# Nanobody swaps at the surface of a plant prolyl isomerase

Target, a peptidyl-prolyl cis-trans isomerase from a flowering plant: MWASAEGGAPEVTLETSMGSFTVELYYKHAPRTCRNFIELSRRGYYDNVKFHRIIKDFIVQGGDPTGTGRGGESIYGAKFEDEIKRELKHTGAGILSMANAGPNTNGSQFFITLAPCPSLDGKHTIFGRVCRGMEIIKRLGSVQTDNNDRPIHDVKILRTSVKD

Starting nanobody (VHH): QLQLVESGGGLVQAGGSMRLSCAASGSISDYTMGWHRQAPGKQRELVAAIYETSTDYDDSVKGRFTISRDNTKNTVYLQMNSLKVEDTAVYYCARIEDRLGGPDYWGQGTQVTVSS

The two are predicted to dock like this:
Amino acid sequence: MWASAEGGAPEVTLETSMGSFTVELYYKHAPRTCRNFIELSRRGYYDNVKFHRIIKDFIVQGGDPTGTGRGGESIYGAKFEDEIKRELKHTGAGILSMANAGPNTNGSQFFITLAPCPSLDGKHTIFGRVCRGMEIIKRLGSVQTDNNDRPIHDVKILRTSVKD
Amino acid sequence: QLQLVESGGGLVQAGGSMRLSCAASGSISDYTMGWHRQAPGKQRELVAAIYETSTDYDDSVKGRFTISRDNTKNTVYLQMNSLKVEDTAVYYCARIEDRLGGPDYWGQGTQVTVSS
């Protein structure tokens, strides 16, 4: 699939209660995953959705409209397959990747890395990266959490906007 | 109130094989099931996971361990071949709701000891 008429990778901006950040999507590496994320973003599926788990120096996780960590659906009506590419690894902060409950269990939940996470390689679909607003990701990663890594005060995606 | 009970552990010679079983008190067919292990002085780590027929494995056990399930018996298995001393650990069966956050139900564990 070629780039849009605007000549760039698709981007999604997430406006959060702590500021906005933008991810660029690797649609050539993970086309089904990117289609899912773009469409959910266009539908407002992530509006008012918590980042329900934040683990310092590891990840910021969200994308579950129930806020429990057990929910979230794909646009495909079912869990869908992983799109693992050998050349993509969790090598640093700001990598956008799919959360899951096991192999081929992708729904709507995603995470952004706060540091290198090599233990996640080969197990989670990498489908993008933070291209603007990494300071917002760092701010999210610094909030106070309870013993289950849940933010003590909710931090949320307020709205999303898709470019292309 | 799901209960998970592991069995099949014990002492085994390096290079040997062992099969672990995990009996569930309720249906597991719609869930991801996993085997984790905890070696002395280390954190508990995911070894293998299965959802329906899809499986994945930690790199340290690929090609040696096989996870499988029998949903009619509500049972998950771990076949461990070509065992190494470093595979010595307590092995736990678990139901996984969120791989990043860890399982929502754990078994009691079964000890596997691999002697040289």

The site includes a largely hydrophobic pocket lined by target Ile59, Ala99, Phe111, Leu120 and His124, with Arg53 and a loop from Asn100 to Thr105 nearby. The binder's CDR3 reaches the pocket, and all three CDRs touch the loop. Numbering is sequential along each chain and follows no antibody scheme. Every structure and effect on binding here comes from computation, not experiment.

## Contacts along the target loop

Trial 1 swaps binder threonine 32 to serine and glutamate 97 to histidine. Thr32 hydrogen-bonds to the backbone of target Ala101 and lies against Ala101 and Gly102, while Glu97 touches target Arg70. The pair is a large predicted loss for binding, so the starting design remains the reference, meaning the best design so far. The variant has no reliable placement on the target, and neither swap can be singled out.

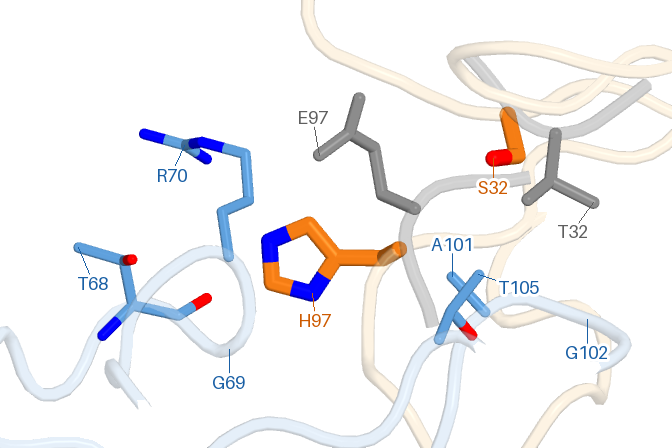
Threonine 32 to serine and glutamate 97 to histidine, with old side chains gray, new ones orange and target residues, including Arg70, Ala101 and Gly102, blue. Each close-up shows one of several predicted models, with close polar atoms joined by dashes; the text goes by what most predictions agree on, which may be fewer bonds.

Trial 2 swaps aspartate 56 to tryptophan and isoleucine 96 to tyrosine. Asp56 rests on target Pro103, and Ile96 grazes target Ala101. The variant is predicted to bind the target worse and is set aside. Trp56 still meets Pro103 and Tyr96 lies against target Ala101 and Gly102, but the binder shifts. Its Tyr31 gains a hydrogen bond to target Arg70, while its Ser54 loses one to target Asn104. The added bulk may push CDR2 out of position.

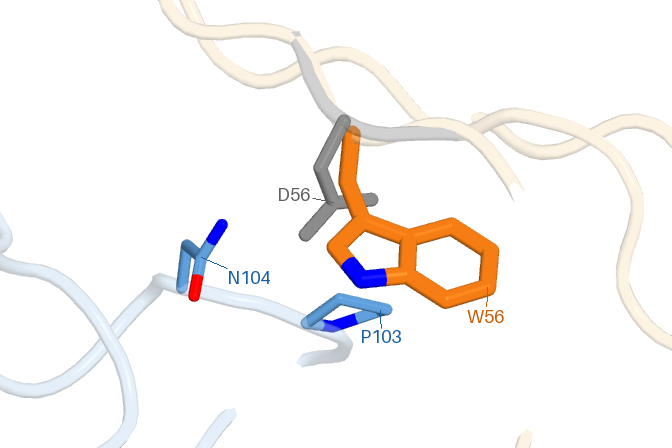
Aspartate 56 to tryptophan near target Pro103 and Asn104, with the old binder laid onto the new pose.

Trial 3 swaps threonine 55, which only brushes target Pro103, to isoleucine. In the model, the variant performs far worse than the reference. No dependable complex emerges, and so faint an original contact does not explain the loss.

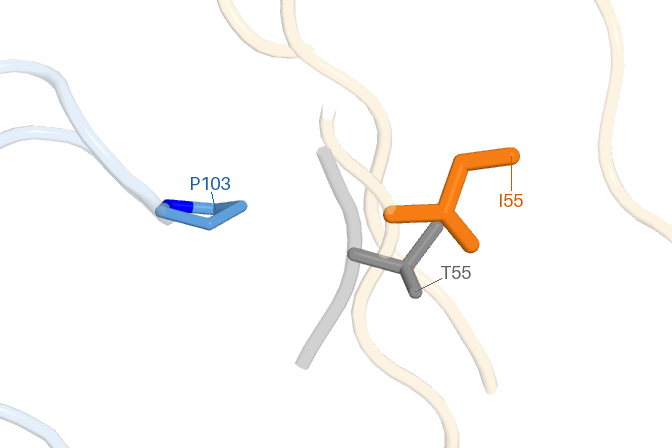
Threonine 55 to isoleucine beside target Pro103.

## CDR3 at the pocket and its rim

Trial 4 swaps leucine 100 to asparagine. Leu100 sits among target Ile59, Ala99, Phe111, Leu120 and His124. Modeling suggests that the binder loses much of its affinity for the target. Its position becomes uncertain, probably because a polar amide gives up water to enter this pocket and finds little in return.

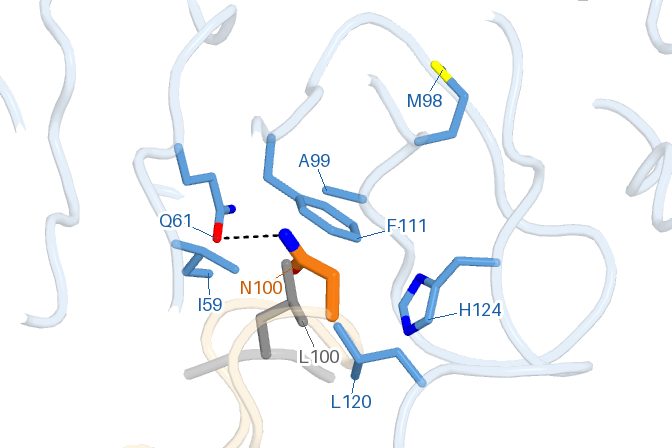
Leucine 100 to asparagine among target Ile59, Ala99, Phe111, Leu120 and His124.

Trial 5 swaps aspartate 98 to serine. Asp98 forms a salt bridge with target Arg53 and a hydrogen bond to target Gln61. Judged against the reference, the variant's predicted hold is firmer, and it becomes the new reference. Ser98 hydrogen-bonds to Arg53, while binder Thr32 loses contact with target Gly102. The contacts alone do not explain the gain, though a small neutral side chain may be easier to bury here than a carboxylate.

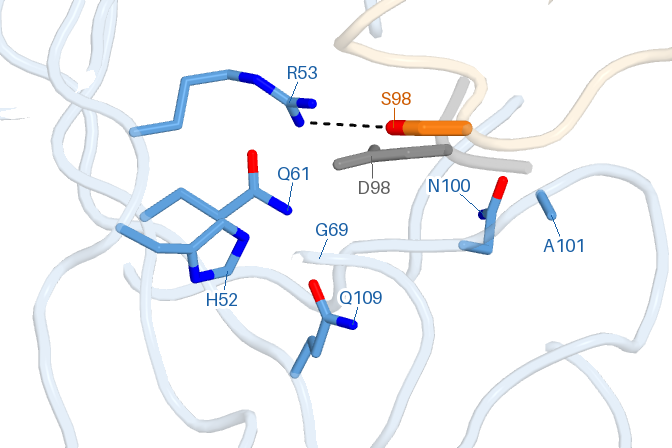
Aspartate 98 to serine near target Arg53, Gln61 and Asn100.

Trial 6 swaps serine 98, now bonded to target Arg53, to glutamine. Carrying this swap, the binder is expected to bind far worse than the reference. Gln98 lies against target Ala101 instead, and neighboring binder Arg99 loses its hydrogen bonds to target Asn100. The longer side chain seems to pry CDR3 from the loop.

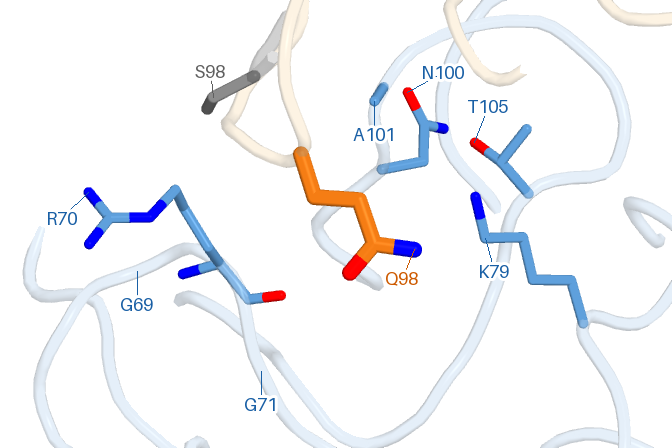
Serine 98 to glutamine near target Arg70, Asn100 and Ala101.

Trial 7 swaps arginine 99 to threonine. Arg99 hydrogen-bonds to target Asn100, including backbone to backbone, and touches target Gly102, Lys123 and His124. The swap is a large computed loss for binding. The variant cannot be placed with confidence, perhaps because a short, branched side chain cannot span the distance to Lys123.

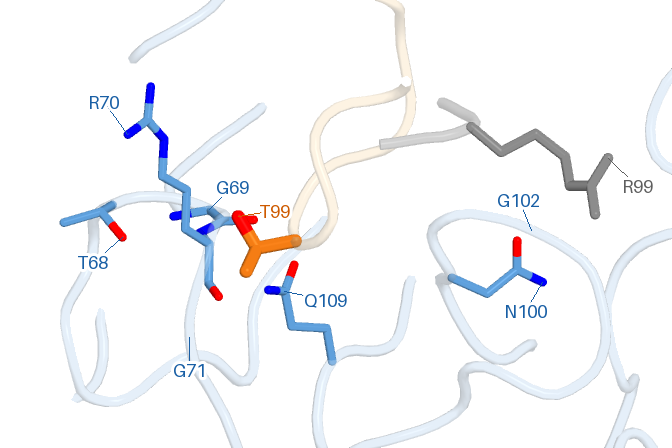
Arginine 99 to threonine near target Arg70, Asn100 and Gly102, with the variant laid onto the earlier design's pose.

Trial 8 swaps glycine 101, which scarcely reaches target Arg53, to lysine. The variant is predicted to bind the target better, so Lys101 joins Ser98 in the reference. Lys101 lies against Arg53, and binder Arg99 settles against target Asn100, although binder Glu97 loses a salt bridge to target Arg70 and Ser98 loses its bond to Arg53. Added packing may outweigh both these losses and the closeness of two positive charges.

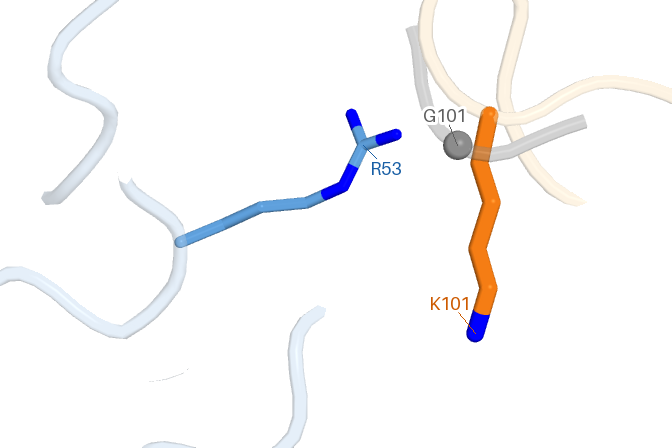
Glycine 101 to lysine beside target Arg53.

Trial 9 swaps binder arginine 99 to tyrosine and glycine 102 to proline. The arginine contacts target Asn100, Gly102, Lys123 and His124, while the glycine has no lasting target contact. In the model, the variant performs better than the reference, and both swaps are carried forward. Tyr99 keeps the backbone bond to Asn100, still reaches Lys123 and trades His124 for target Pro103. Binder Tyr51 gains a hydrogen bond to target Lys79, and Ser98 gains one to the Asn100 backbone. The ring may suit the loop, and Pro102 may stiffen CDR3 without steadily touching the target, but their contributions cannot be separated.

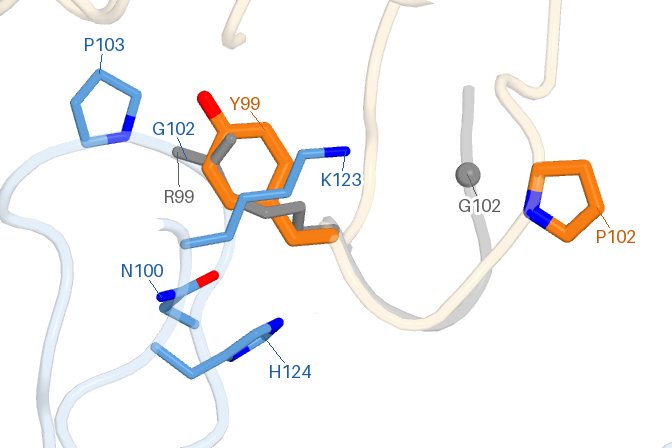
Arginine 99 to tyrosine and glycine 102 to proline, with target Asn100, Pro103, Lys123 and His124.

## The loop's partners in CDR2 and CDR3

Trial 10 swaps tyrosine 51 to proline. Tyr51 hydrogen-bonds to target Lys79 and also touches target Pro103 and Thr105. Modeling suggests that the binder loses considerable affinity. Pro51 stays against the loop but gives up Lys79, and binder Ser54 and Tyr99 lose packing against target Asn104 and Asn100, respectively. Proline restricts the backbone and lacks an amide hydrogen, so it may distort CDR2.

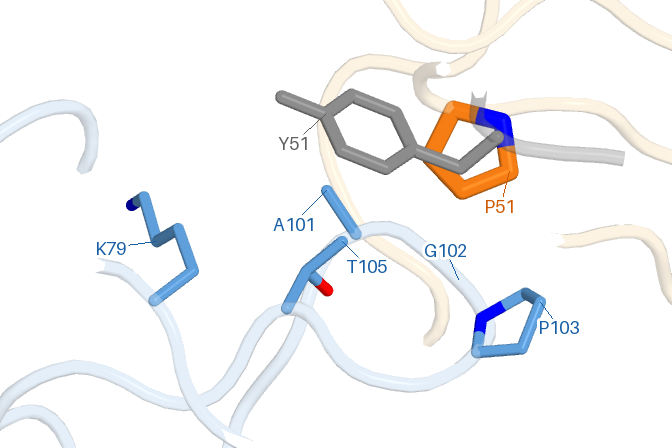
Tyrosine 51 to proline near target Lys79, Pro103 and Thr105.

Trial 11 swaps serine 98 to methionine and tyrosine 99 to threonine. Both old residues bond to the backbone of target Asn100, and Tyr99 extends to target Gly102, Pro103 and Lys123. Judged against the reference, the variant's computed hold is far looser. Met98 touches Asn100 without the serine's bond. Thr99 hydrogen-bonds to target Asn100 and His124 but misses the ring's more distant partners. The new bonds apparently cannot replace the lost fit, though either swap could be responsible.

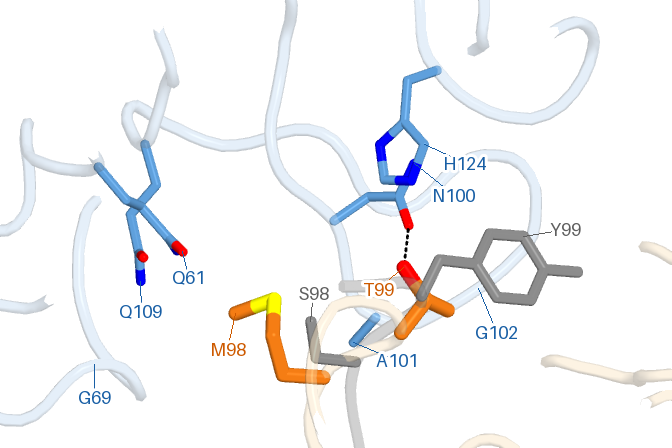
Serine 98 to methionine and tyrosine 99 to threonine near target Asn100, Ala101 and His124.

Trial 12 swaps only serine 98, with its bond to target Asn100, to isoleucine. Carrying this swap, the binder is predicted to bind far worse than the reference. Ile98 merely skims target Gly69, Asn100 and Ala101. Its side chain cannot hydrogen-bond, and together with the glutamine result this suggests a position suited to something both small and polar.

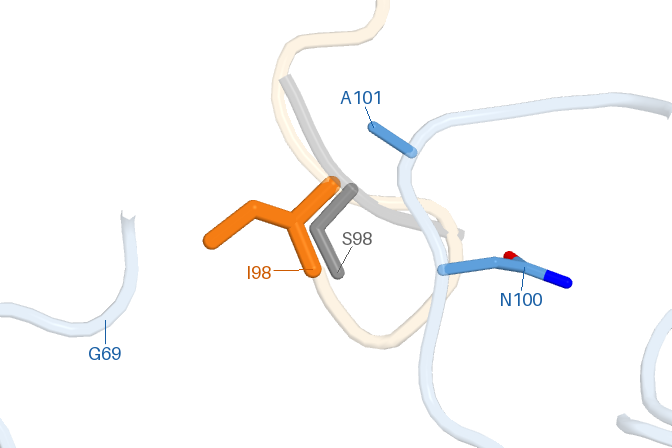
Serine 98 to isoleucine near target Gly69, Asn100 and Ala101.

Trial 13 swaps tyrosine 99, which lies across target Asn100, Gly102, Pro103 and Lys123, to lysine. The swap is a large predicted loss for binding. Lys99 keeps the backbone bond but reaches neither Pro103 nor Lys123, and binder Tyr51 and Ser98 lose their hydrogen bonds to the target. Since arginine is tolerated earlier, the lack of a broad, flat group is a likelier cause than positive charge.

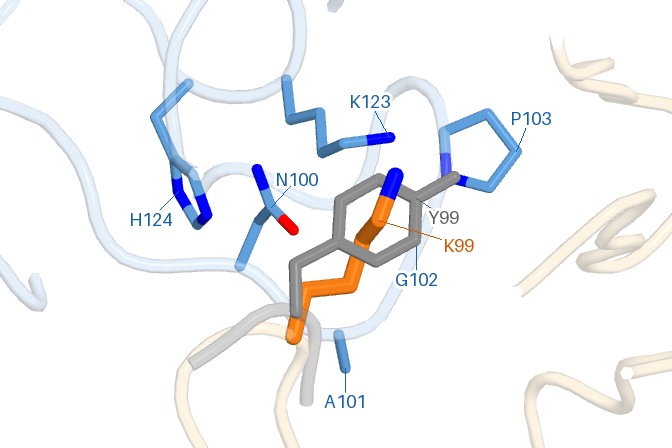
Tyrosine 99 to lysine near target Asn100, Pro103 and Lys123.

Trial 14 swaps serine 54 to phenylalanine and tyrosine 99 to leucine. Ser54 touches target Pro103 and hydrogen-bonds to target Asn104, while Tyr99 bridges the loop and target Lys123. The variant is expected to bind the target far worse. Phe54 touches Asn104 without bonding to it, and Leu99 falls short of Pro103 and Lys123. Either loss could matter, and the second echoes the lysine variant.

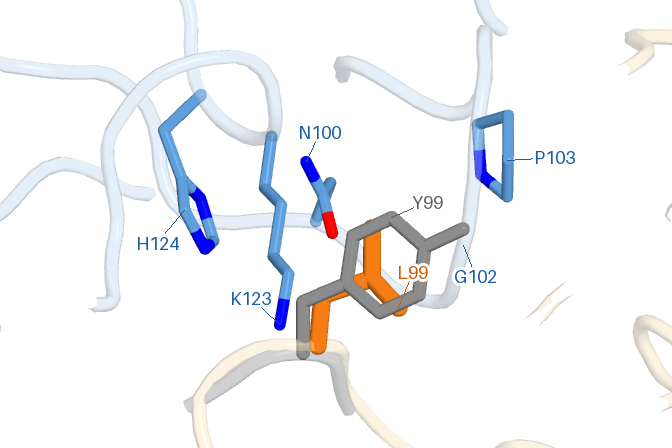
Tyrosine 99 to leucine near target Asn100, Pro103 and Lys123.

## The pocket interior and the Lys79 edge

Trial 15 swaps leucine 100 to isoleucine. Leu100 fills the pocket, and its backbone hydrogen-bonds to target Arg53. In the model, the variant performs far worse than the reference. Ile100 gains target Phe58 but loses Ala99, Leu120 and the Arg53 bond, while binder Tyr99 loses its backbone bond to target Asn100. Branching closer to the backbone probably seats the residue differently, so hydrophobicity alone seems insufficient.

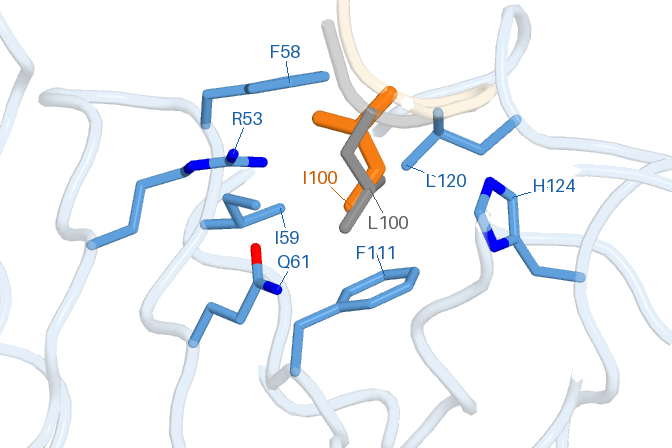
Leucine 100 to isoleucine among target Arg53, Phe58, Ile59, Phe111, Leu120 and His124.

Trial 16 swaps tyrosine 51, which contacts target Lys79, Pro103 and Thr105, to asparagine. Modeling suggests that the binder retains about the same affinity, and the reference keeps Tyr51. Asn51 hydrogen-bonds to the backbone of Pro103, which may offset the lost contacts. This suggests that proline's cost here involves more than removing the ring.

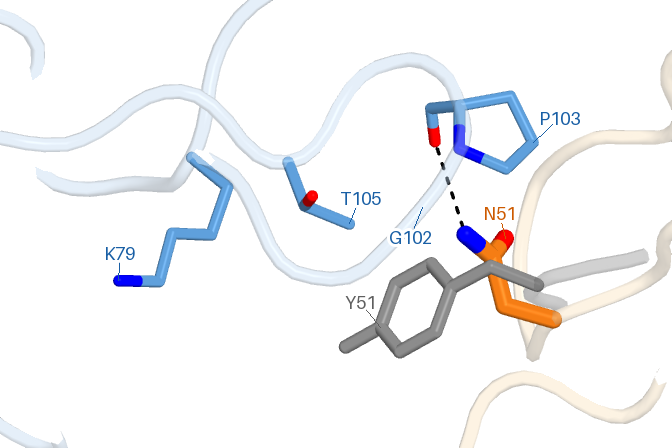
Tyrosine 51 to asparagine near target Lys79, Pro103 and Thr105.

## The whole interface

The best design comes from trial 9 and is predicted to bind far better than the start. It combines aspartate 98 to serine, arginine 99 to tyrosine, glycine 101 to lysine and glycine 102 to proline.

Final sequence: QLQLVESGGGLVQAGGSMRLSCAASGSISDYTMGWHRQAPGKQRELVAAIYETSTDYDDSVKGRFTISRDNTKNTVYLQMNSLKVEDTAVYYCARIESYLKPPDYWGQGTQVTVSS

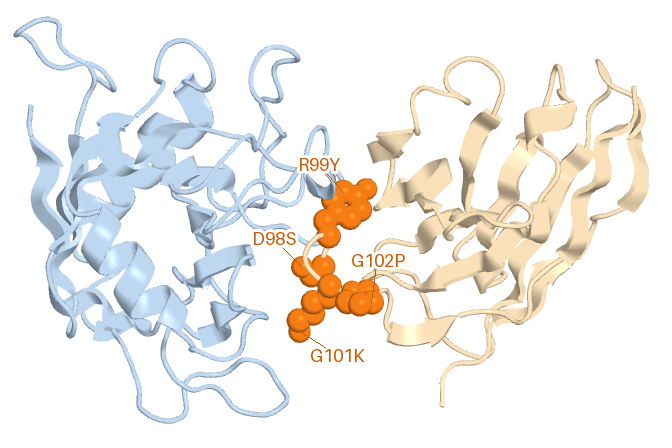
The final complex, with the target pale blue, the binder pale orange and side chains that differ from the start as orange spheres.

The predictions favor an interface centered on binder positions 98 to 100. They prefer a small polar residue at 98, a long, flat-ended side chain at 99 that reaches target Lys123 while its backbone pairs with target Asn100, and leucine at 100 to fill the pocket. Lysine is preferred to glycine at 101 despite nearby target Arg53, and proline at 102 has support only alongside Tyr99.

Along the target loop, the favored binder keeps Thr32, Ser54 and Thr55, with tyrosine or asparagine supplying a hydrogen bond at 51, although Thr32 and Ser54 are tested only in paired swaps. The predictions argue against bulky residues at 98, threonine or lysine at 99, asparagine or even isoleucine at 100, proline at 51, isoleucine at 55, and large aromatics at 56 and 96 together.